# Designing a nanobody against a Campylobacter RNA-binding protein

How can a binder satisfy a surface that is greasy, positively charged and edged with unpaired backbone? This site on a Campylobacter RNA-binding protein poses that problem, with isoleucines and lysines on helices beside an exposed strand. All structures and binding changes here come from computation, not measurement.

Target sequence: MIKEFLKQYAMLIAEYPEKVTIEEIQHEDNFVEIIITADKSDTGKLIGRDGRIINAIKTVISAYKSKNKTSYKVNIKALEE

Starting nanobody: QVQLQESGGGLVQAGGSLRLSCAASGSISSIYAAGWYRQAPGKEREFVAGITKGGSTKYADSVKGRFTISRDNAKNTVYLQMNSLKPEDTAVYYCAVSDIEIEVGGYNPFDFLDYWGQGTQVTVSS

A model of the two together, with the target as the first chain:
């Protein structure tokens, strides 16, 4: 659910939406790592001017957190060439 | 809803020390990044110190060597030890935290802290 939403959101922002992938890794102790991979030119766009985009991503995650006490990490990686 | 409770402010003579505490509660699982900011009358709010979950710290040049930021992850609490206080340290001190870790090139977590306290007054008399 959250993985699919964040993927669609990142694809709307990216210049190369076809290169966007997302992986969700459930770790122990209610810790979830979300790995967003995108073209090198798109990783900065996922932060956005004055953090607007990354703050929106955090807001979405915060809504999910309020339901289950899960800790989240978002790792945004550039595709290796 | 996340609440931040700052404490430890007050009046102190120049050369003295204070320890500020910031306890986070509510719908927060852990603190990933935290910082202290201050605002003196007639001035813009300025960064004082920050700490990440991994223990990396950053300080404003004006407080380096005098202030130490630390954290107690079990208590979701952040501390600012302020030594050798000067009248120019007089300000309202604000705690701020983020509970979602972000890793990406170009991201400075201290610029994007999400939850802010109401502030605690520190007054340093000469």
């Amino acid at each position: 659910m959250i993985k699919e939403f964040l993927k669609q959101y990142a694809m709307l922002i990216a210049e190369y939406p076809e290169k966007v992938t997302i992986e969700e890794i459930q770790h122990e102790d209610n810790f979830v790592e979300i790995i967003i991979t995108a073209d090198k030119s798109d990783t900065g766009k996922l932060i956005g001017r004055d953090g607007r985009i990354i703050n929106a991503i955090k807001t979405v995650i915060s809504a999910y957190k309020s339901k289950n006490k899960t800790s989240y990490k978002v790792n945004i990686k550039a595709l290796e060439e | 809803q996340v609440q931040l409770q700052e404490s430890g402010g007050g009046l102190v003579q120049a050369g003295g020390s204070l320890r500020l505490s910031c306890a986070a509660s509510g719908s927060i699982s852990s603190i990933y990044a935290a910082g202290w900011y201050r605002q003196a009358p007639g001035k813009e709010r300025e960064f004082v110190a920050g700490i990440t979950k991994g223990g990396s710290t950053k300080y404003a040049d004006s407080v380096k060597g005098r202030f130490t930021i630390s954290r107690d992850n079990a208590k979701n609490t952040v501390y600012l030890q302020m030594n050798s206080l000067k009248p120019e340290d007089t300000a309202v001190y604000y705690c701020a935290v983020s509970d979602i870790e972000i890793e990406v090139g170009g991201y400075n977590p201290f610029d994007f802290l999400d939850y802010w306290g109401q502030g605690t007054q520190v007054t340093v008399s000469s």

Numbering is sequential along each chain, not by an antibody scheme. At the start, the binder's third recognition loop, CDR3, pairs its backbone with target Tyr72, Val74 and Ile76. Each step modifies the best design so far, and its substitutions are kept only if it scores above that design.

## Step 1: S98N, G106D, F112L

What follows from these three CDR3 substitutions?

Prediction: The design scores far below the start. Leu112 keeps a backbone hydrogen bond to target Lys58 but loses the ring's packing against target Asp50 and Gly51, and binder Tyr107 loses its bond to Lys58. Asn98 and Asp106 add no contacts. The missing ring may matter, though no substitution is isolated.

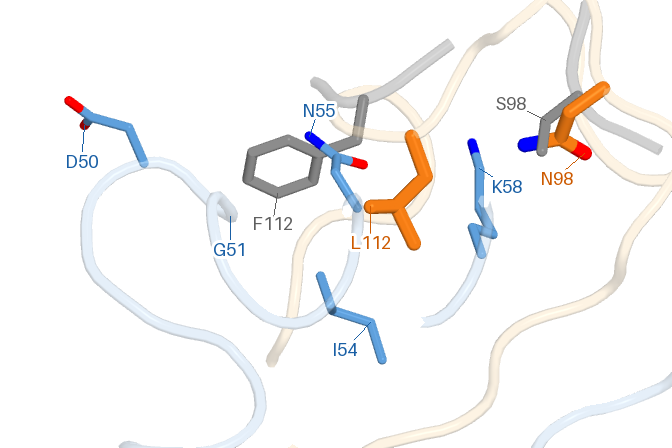
F112L and S98N near target Asp50, Gly51 and Lys58, with old side chains gray, new ones orange and target residues blue. These views use one predicted model apiece and draw its polar contacts as dashes; the text counts only contacts that most of the models share.

## Step 2: E101D, V104P

What if the pairing stretch of CDR3 takes a shorter acid and a proline?

Prediction: It scores far below the start, with no reliable placement on the target. Glu101 had paired with the target strand and formed a salt bridge to its Lys73, while Val104 lay against target Ile47 and Ile76. Proline lacks a backbone NH and aspartate is a poor strand former, so either could disrupt pairing.

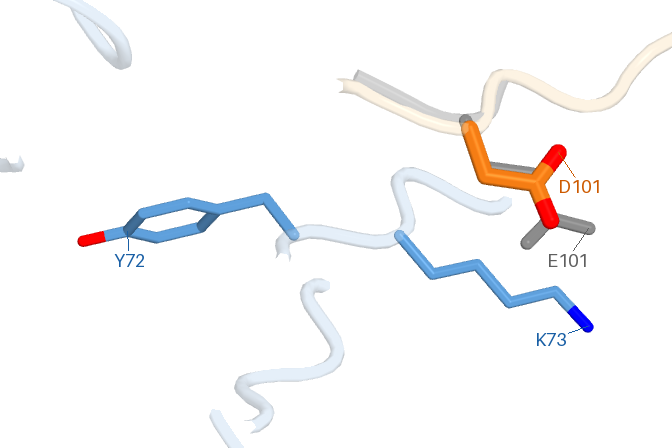
E101D beside target Tyr72 and Lys73.

## Step 3: I28L

How does moving a side-chain branch in CDR1 fare?

Prediction: Leucine scores below isoleucine. Neither holds a target contact, so the effect seems indirect. Binder Ser29 and Tyr107 lose hydrogen bonds to target Ser71 and Lys58, respectively, although binder Phe112 gains packing.

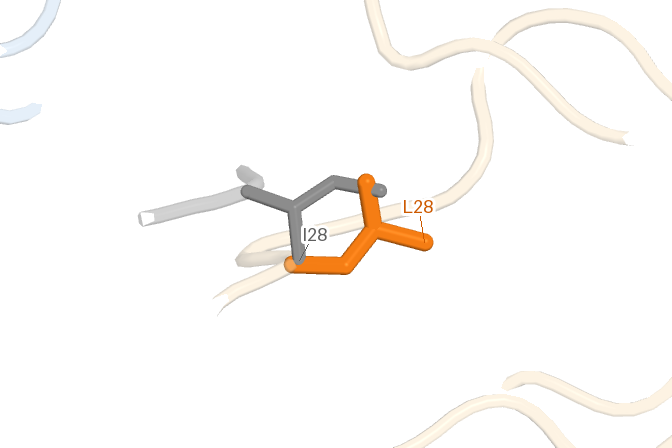
I28L, with no target residue close enough to draw.

## Step 4: D99E, I100Y, F112N

What happens when CDR3 gains a longer acid, a tyrosine and an asparagine?

Prediction: The result scores far below the start, and its position is too uncertain to read new contacts. Originally, Asp99 formed a salt bridge with target Lys65, Ile100 nestled among target Lys58, Ile61 and Lys65, and Phe112 covered target Gly51. Disturbing any of these could be responsible.

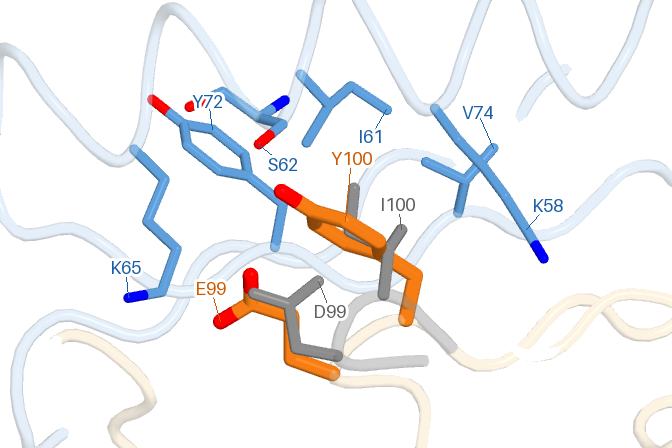
I100Y and D99E near target Lys58, Ile61 and Lys65.

## Step 5: S98A, Y107R

What comes of removing a CDR3 hydroxyl and trading a ring for a positive charge?

Prediction: This pair scores below the start. Tyr107 lay against target Ile47 and Ile54 and hydrogen-bonded to Lys58, whereas Arg107 only grazes Ile47. Ala98 has no lasting contact, and binder Phe112 loses packing. Poorer coverage of the helical face is a plausible cause.

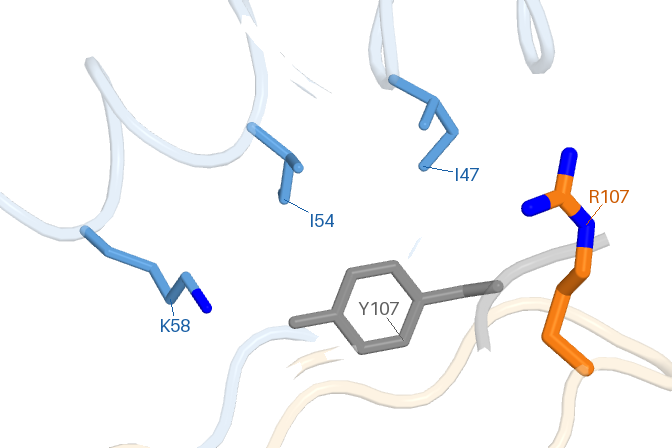
Y107R near target Ile47, Ile54 and Lys58.

## Step 6: S30G, F112I

How do a glycine in CDR1 and an isoleucine in CDR3 fare?

Prediction: They score far below the start. Ile112 keeps the backbone bond to target Lys58 but rests on target Asn55 instead of Asp50 and Gly51. Gly30 gives up a faint touch on target Ser71. A branched side chain may fit here less well than a flat ring, though glycine's flexibility could also contribute.

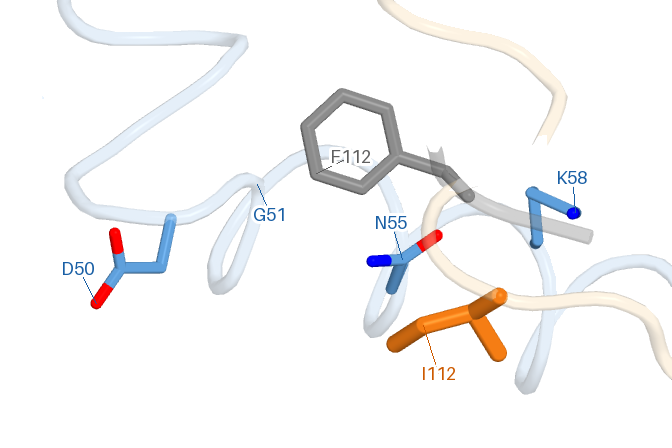
F112I near target Asp50, Gly51, Asn55 and Lys58.

## Step 7: G105S, Y115E

What does adding a serine and an acid to CDR3 do?

Prediction: The variant scores below the start. Ser105 adds a backbone hydrogen bond with target Ile76, but Glu115 loses tyrosine's light contact with target Ser62. Binder Ser29, Ile100 and Tyr107 also shed contacts. The longer pairing is not enough here.

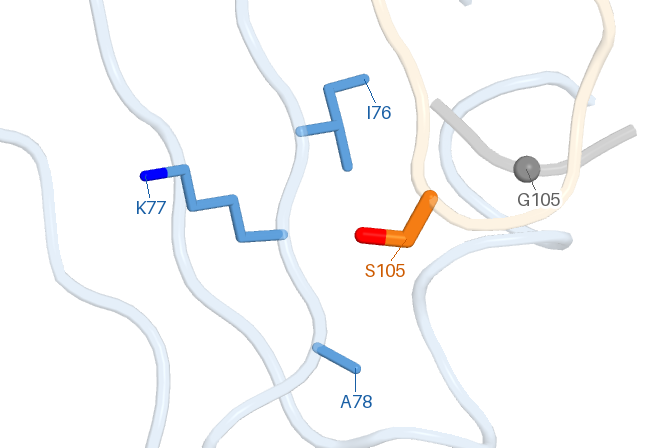
G105S beside target Ile76, Lys77 and Ala78.

## Step 8: Y32S, G106W

What if CDR1 loses a ring while CDR3 gains one?

Prediction: The exchange scores below the start. The binder shifts, Ser32 hydrogen-bonds to the backbone of target Tyr72, and Trp106 settles against target Thr43 and Gly44. Both old residues made only glancing contacts, so these local gains do not explain the result.

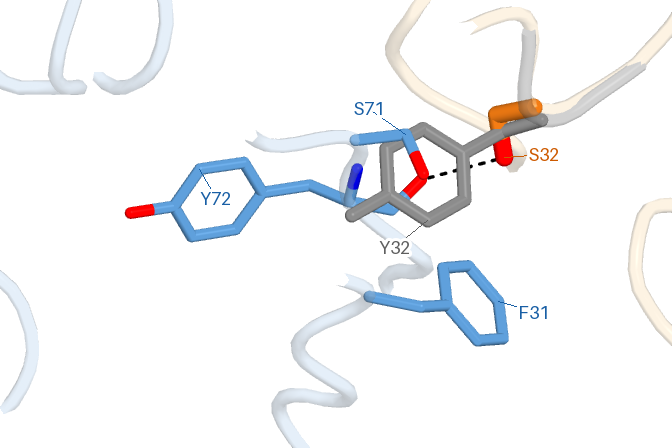
Y32S near target Phe31, Ser71 and Tyr72, with the old binder overlaid on the new pose.

## Step 9: Y32A

And if that CDR1 tyrosine alone becomes alanine?

Prediction: Y32A scores above the start and becomes the best design so far. Ala32 only brushes target Ser71 and Tyr72, but the binder shifts. Its CDR2 Lys53 now lies against target Phe31 and hydrogen-bonds to target Ser71 and the Asp29 backbone, while binder Ser29, Ile100 and Tyr107 lose contacts. Removing bulk may permit better seating. Serine is small too, so step 8 may have suffered from its polarity or from Trp106.

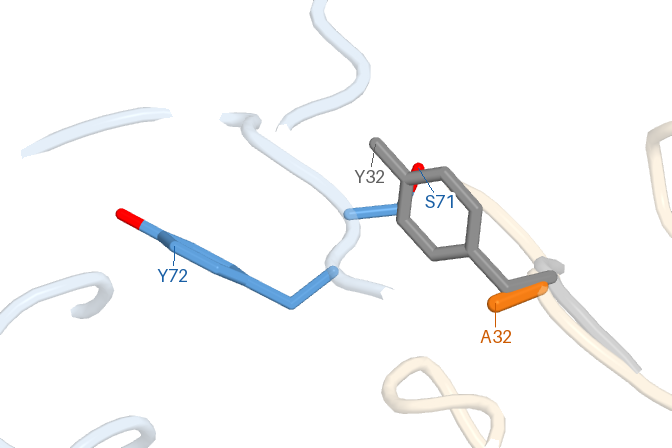
Y32A near target Ser71 and Tyr72, with the old binder overlaid on the new pose.

## Step 10: I28L, S29F

How does leucine now fare in CDR1 with a phenylalanine beside it?

Prediction: The pair scores above the Y32A design and is kept. Leu28 packs against target Lys67 and Asn68, where isoleucine had no stable contact. Phe29 touches target Lys69 less than serine did. Since I28L alone scored below the start, any benefit probably depends on the shifted pose or its new neighbor.

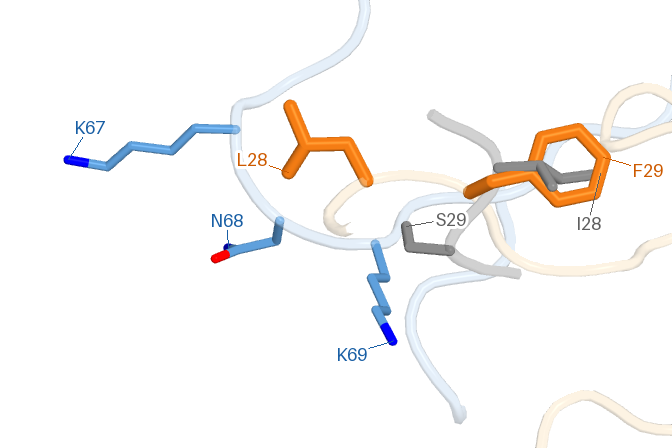
I28L and S29F near target Lys67, Asn68 and Lys69, with the old binder overlaid on the new pose.

## Step 11: K53Y, F112Y

What do tyrosines in CDR2 and CDR3 bring?

Prediction: Together they score far below the best design so far. Tyr53 still meets target Phe31 but loses the salt bridge that Lys53 by now makes with target Asp29. Tyr112 keeps target Ile54 but loses Ile47. The lost charge, a hydroxyl near greasy residues, or both could be costly.

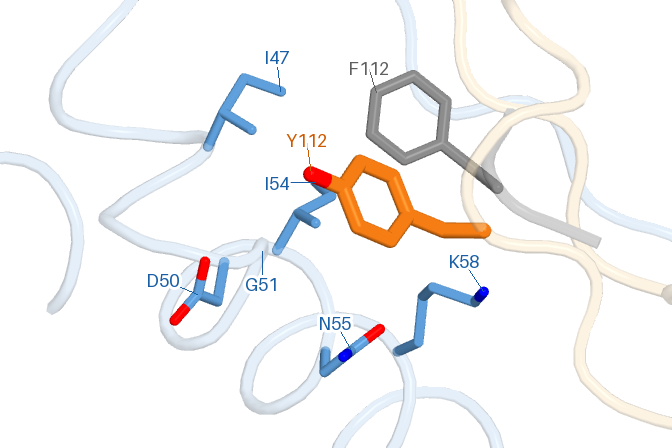
F112Y near target Ile47, Ile54 and Lys58.

## Step 12: G105D, Y107R, P109V

What if the middle of CDR3 takes an acid, a base and a valine?

Prediction: This trio scores above the best design so far and is carried forward. Where glycine merely grazed target Ile76, Asp105 pairs with its backbone, and also packs against and hydrogen-bonds to target Thr43. Arg107 gives up contact with target Ile47, and position 109 stays off the interface. Asp105 seems the likeliest contributor, reaching Thr43 as Ser105 did not, but it is never tested alone.

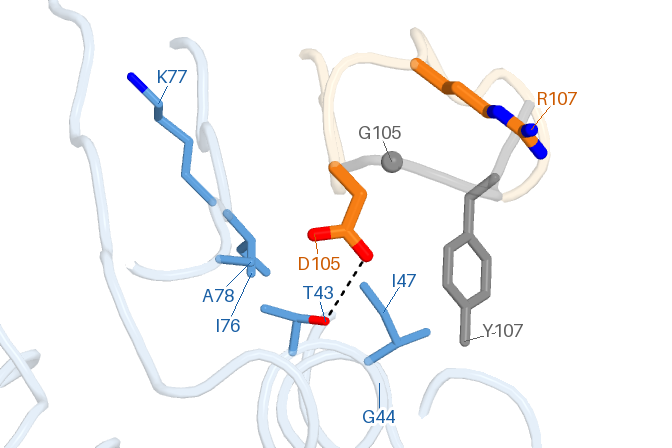
G105D and Y107R near target Thr43, Ile47 and Ile76.

## Step 13: L28I, E103Q

What follows from restoring the CDR1 isoleucine and neutralizing a CDR3 acid?

Prediction: The design scores far below that of step 12. Gln103 preserves backbone pairing, but the salt bridge to target Lys73 becomes an ordinary hydrogen bond. Ile28 leaves target Lys67 and Asn68, and binder Asp105 leaves target Thr43. Binder Phe29 gains packing, apparently too little to compensate.

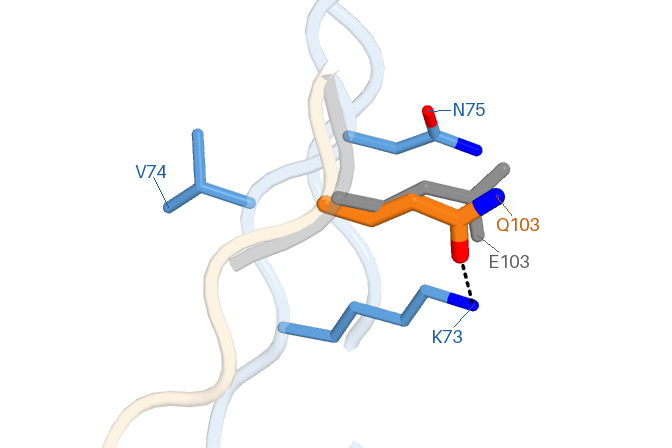
E103Q beside target Lys73, Val74 and Asn75.

## Step 14: F112W

How does a larger aromatic ring fare in CDR3?

Prediction: It scores about level with the best design so far, so phenylalanine stays. Trp112 retains contact with target Ile47, Gly51, Ile54 and Lys58 and adds Asp50 and Asn55. There appears to be room, but the extra contact brings no clear predicted gain.

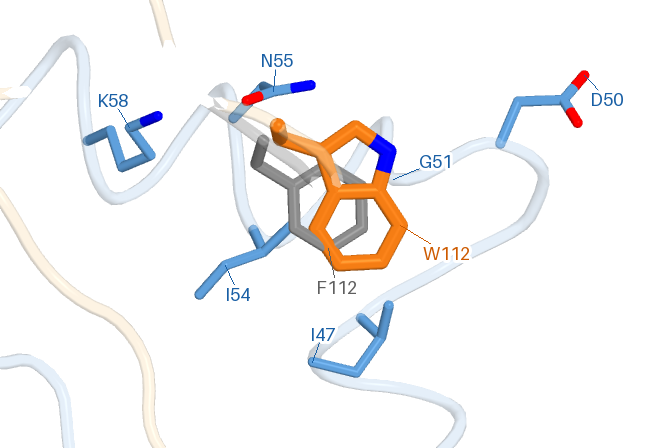
F112W near target Ile47, Asp50, Gly51, Ile54 and Asn55.

## Step 15: L28I, D99R, E101I

What if the CDR1 isoleucine returns and two CDR3 acids are replaced?

Prediction: The combination scores below the best design so far. Backbone pairing survives, and Ile101 packs against target Phe31 and Lys73 as glutamate did. Arg99 trades the salt bridge with target Lys65 for a bond to the backbone of target Thr70, while Ile28 only skims target Asn68. Either loss could explain the drop.

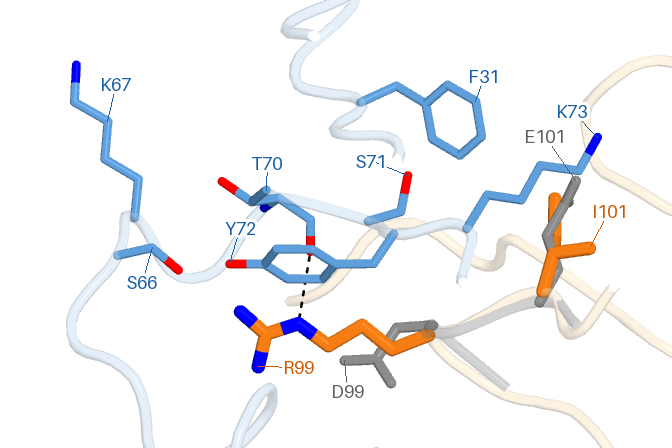
D99R and E101I near target Phe31, Thr70, Tyr72 and Lys73.

## Step 16: I100A, E101L

What do neighboring alanine and leucine do in CDR3?

Prediction: They score below the best design so far. Ala100 still touches target Lys58 but no longer reaches Ile61 or Tyr72. Leu101 keeps the strand pairing but loses target Phe31. Reduced hydrophobic packing is a likely cause.

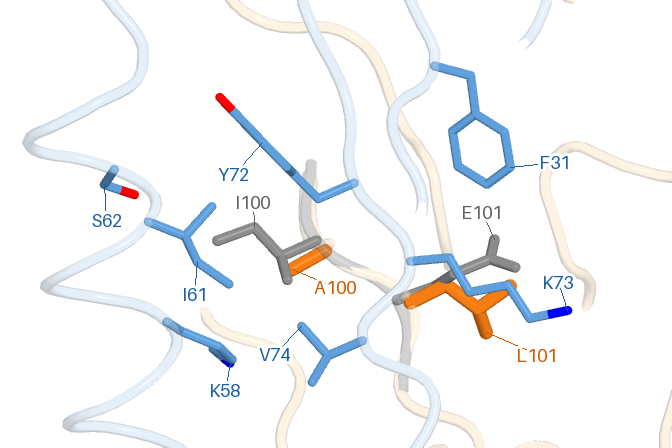
E101L and I100A near target Phe31, Ile61, Tyr72 and Lys73.

## Which design comes out best?

The step 12 design, carrying I28L, S29F, Y32A, G105D, Y107R and P109V, scores far above the start and has a confidently predicted interface.

Final sequence: QVQLQESGGGLVQAGGSLRLSCAASGSLFSIAAAGWYRQAPGKEREFVAGITKGGSTKYADSVKGRFTISRDNAKNTVYLQMNSLKPEDTAVYYCAVSDIEIEVDGRNVFDFLDYWGQGTQVTVSS

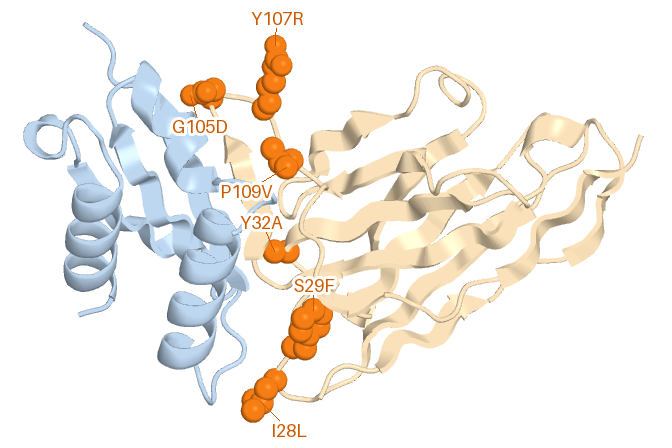
The final complex, with the target pale blue, the binder pale orange and side chains that differ from the start as orange spheres.

## What does this target want from a binder?

The predictions favor a CDR3 strand, binder positions 99 to 105, paired with target Tyr72, Val74 and Ile76. Its side chains alternate: hydrophobic Ile100, Ile102 and Val104 cover the greasy surface, with acids between and beside them. Binder Asp99, Glu103 and the more distant Asp114 meet target Lys65, Lys73 and Lys58, respectively, and binder Asp105 reaches target Thr43.

Elsewhere on the binder, they favor phenylalanine or tryptophan at 112, alanine at 32, lysine at 53 and, alongside Ala32 and Phe29, leucine at 28. They disfavor proline in the pairing strand, shrinking Ile100, removing the acids at 99 or 103, and leucine, isoleucine, asparagine or tyrosine at 112, although each of these warnings rests on combined substitutions.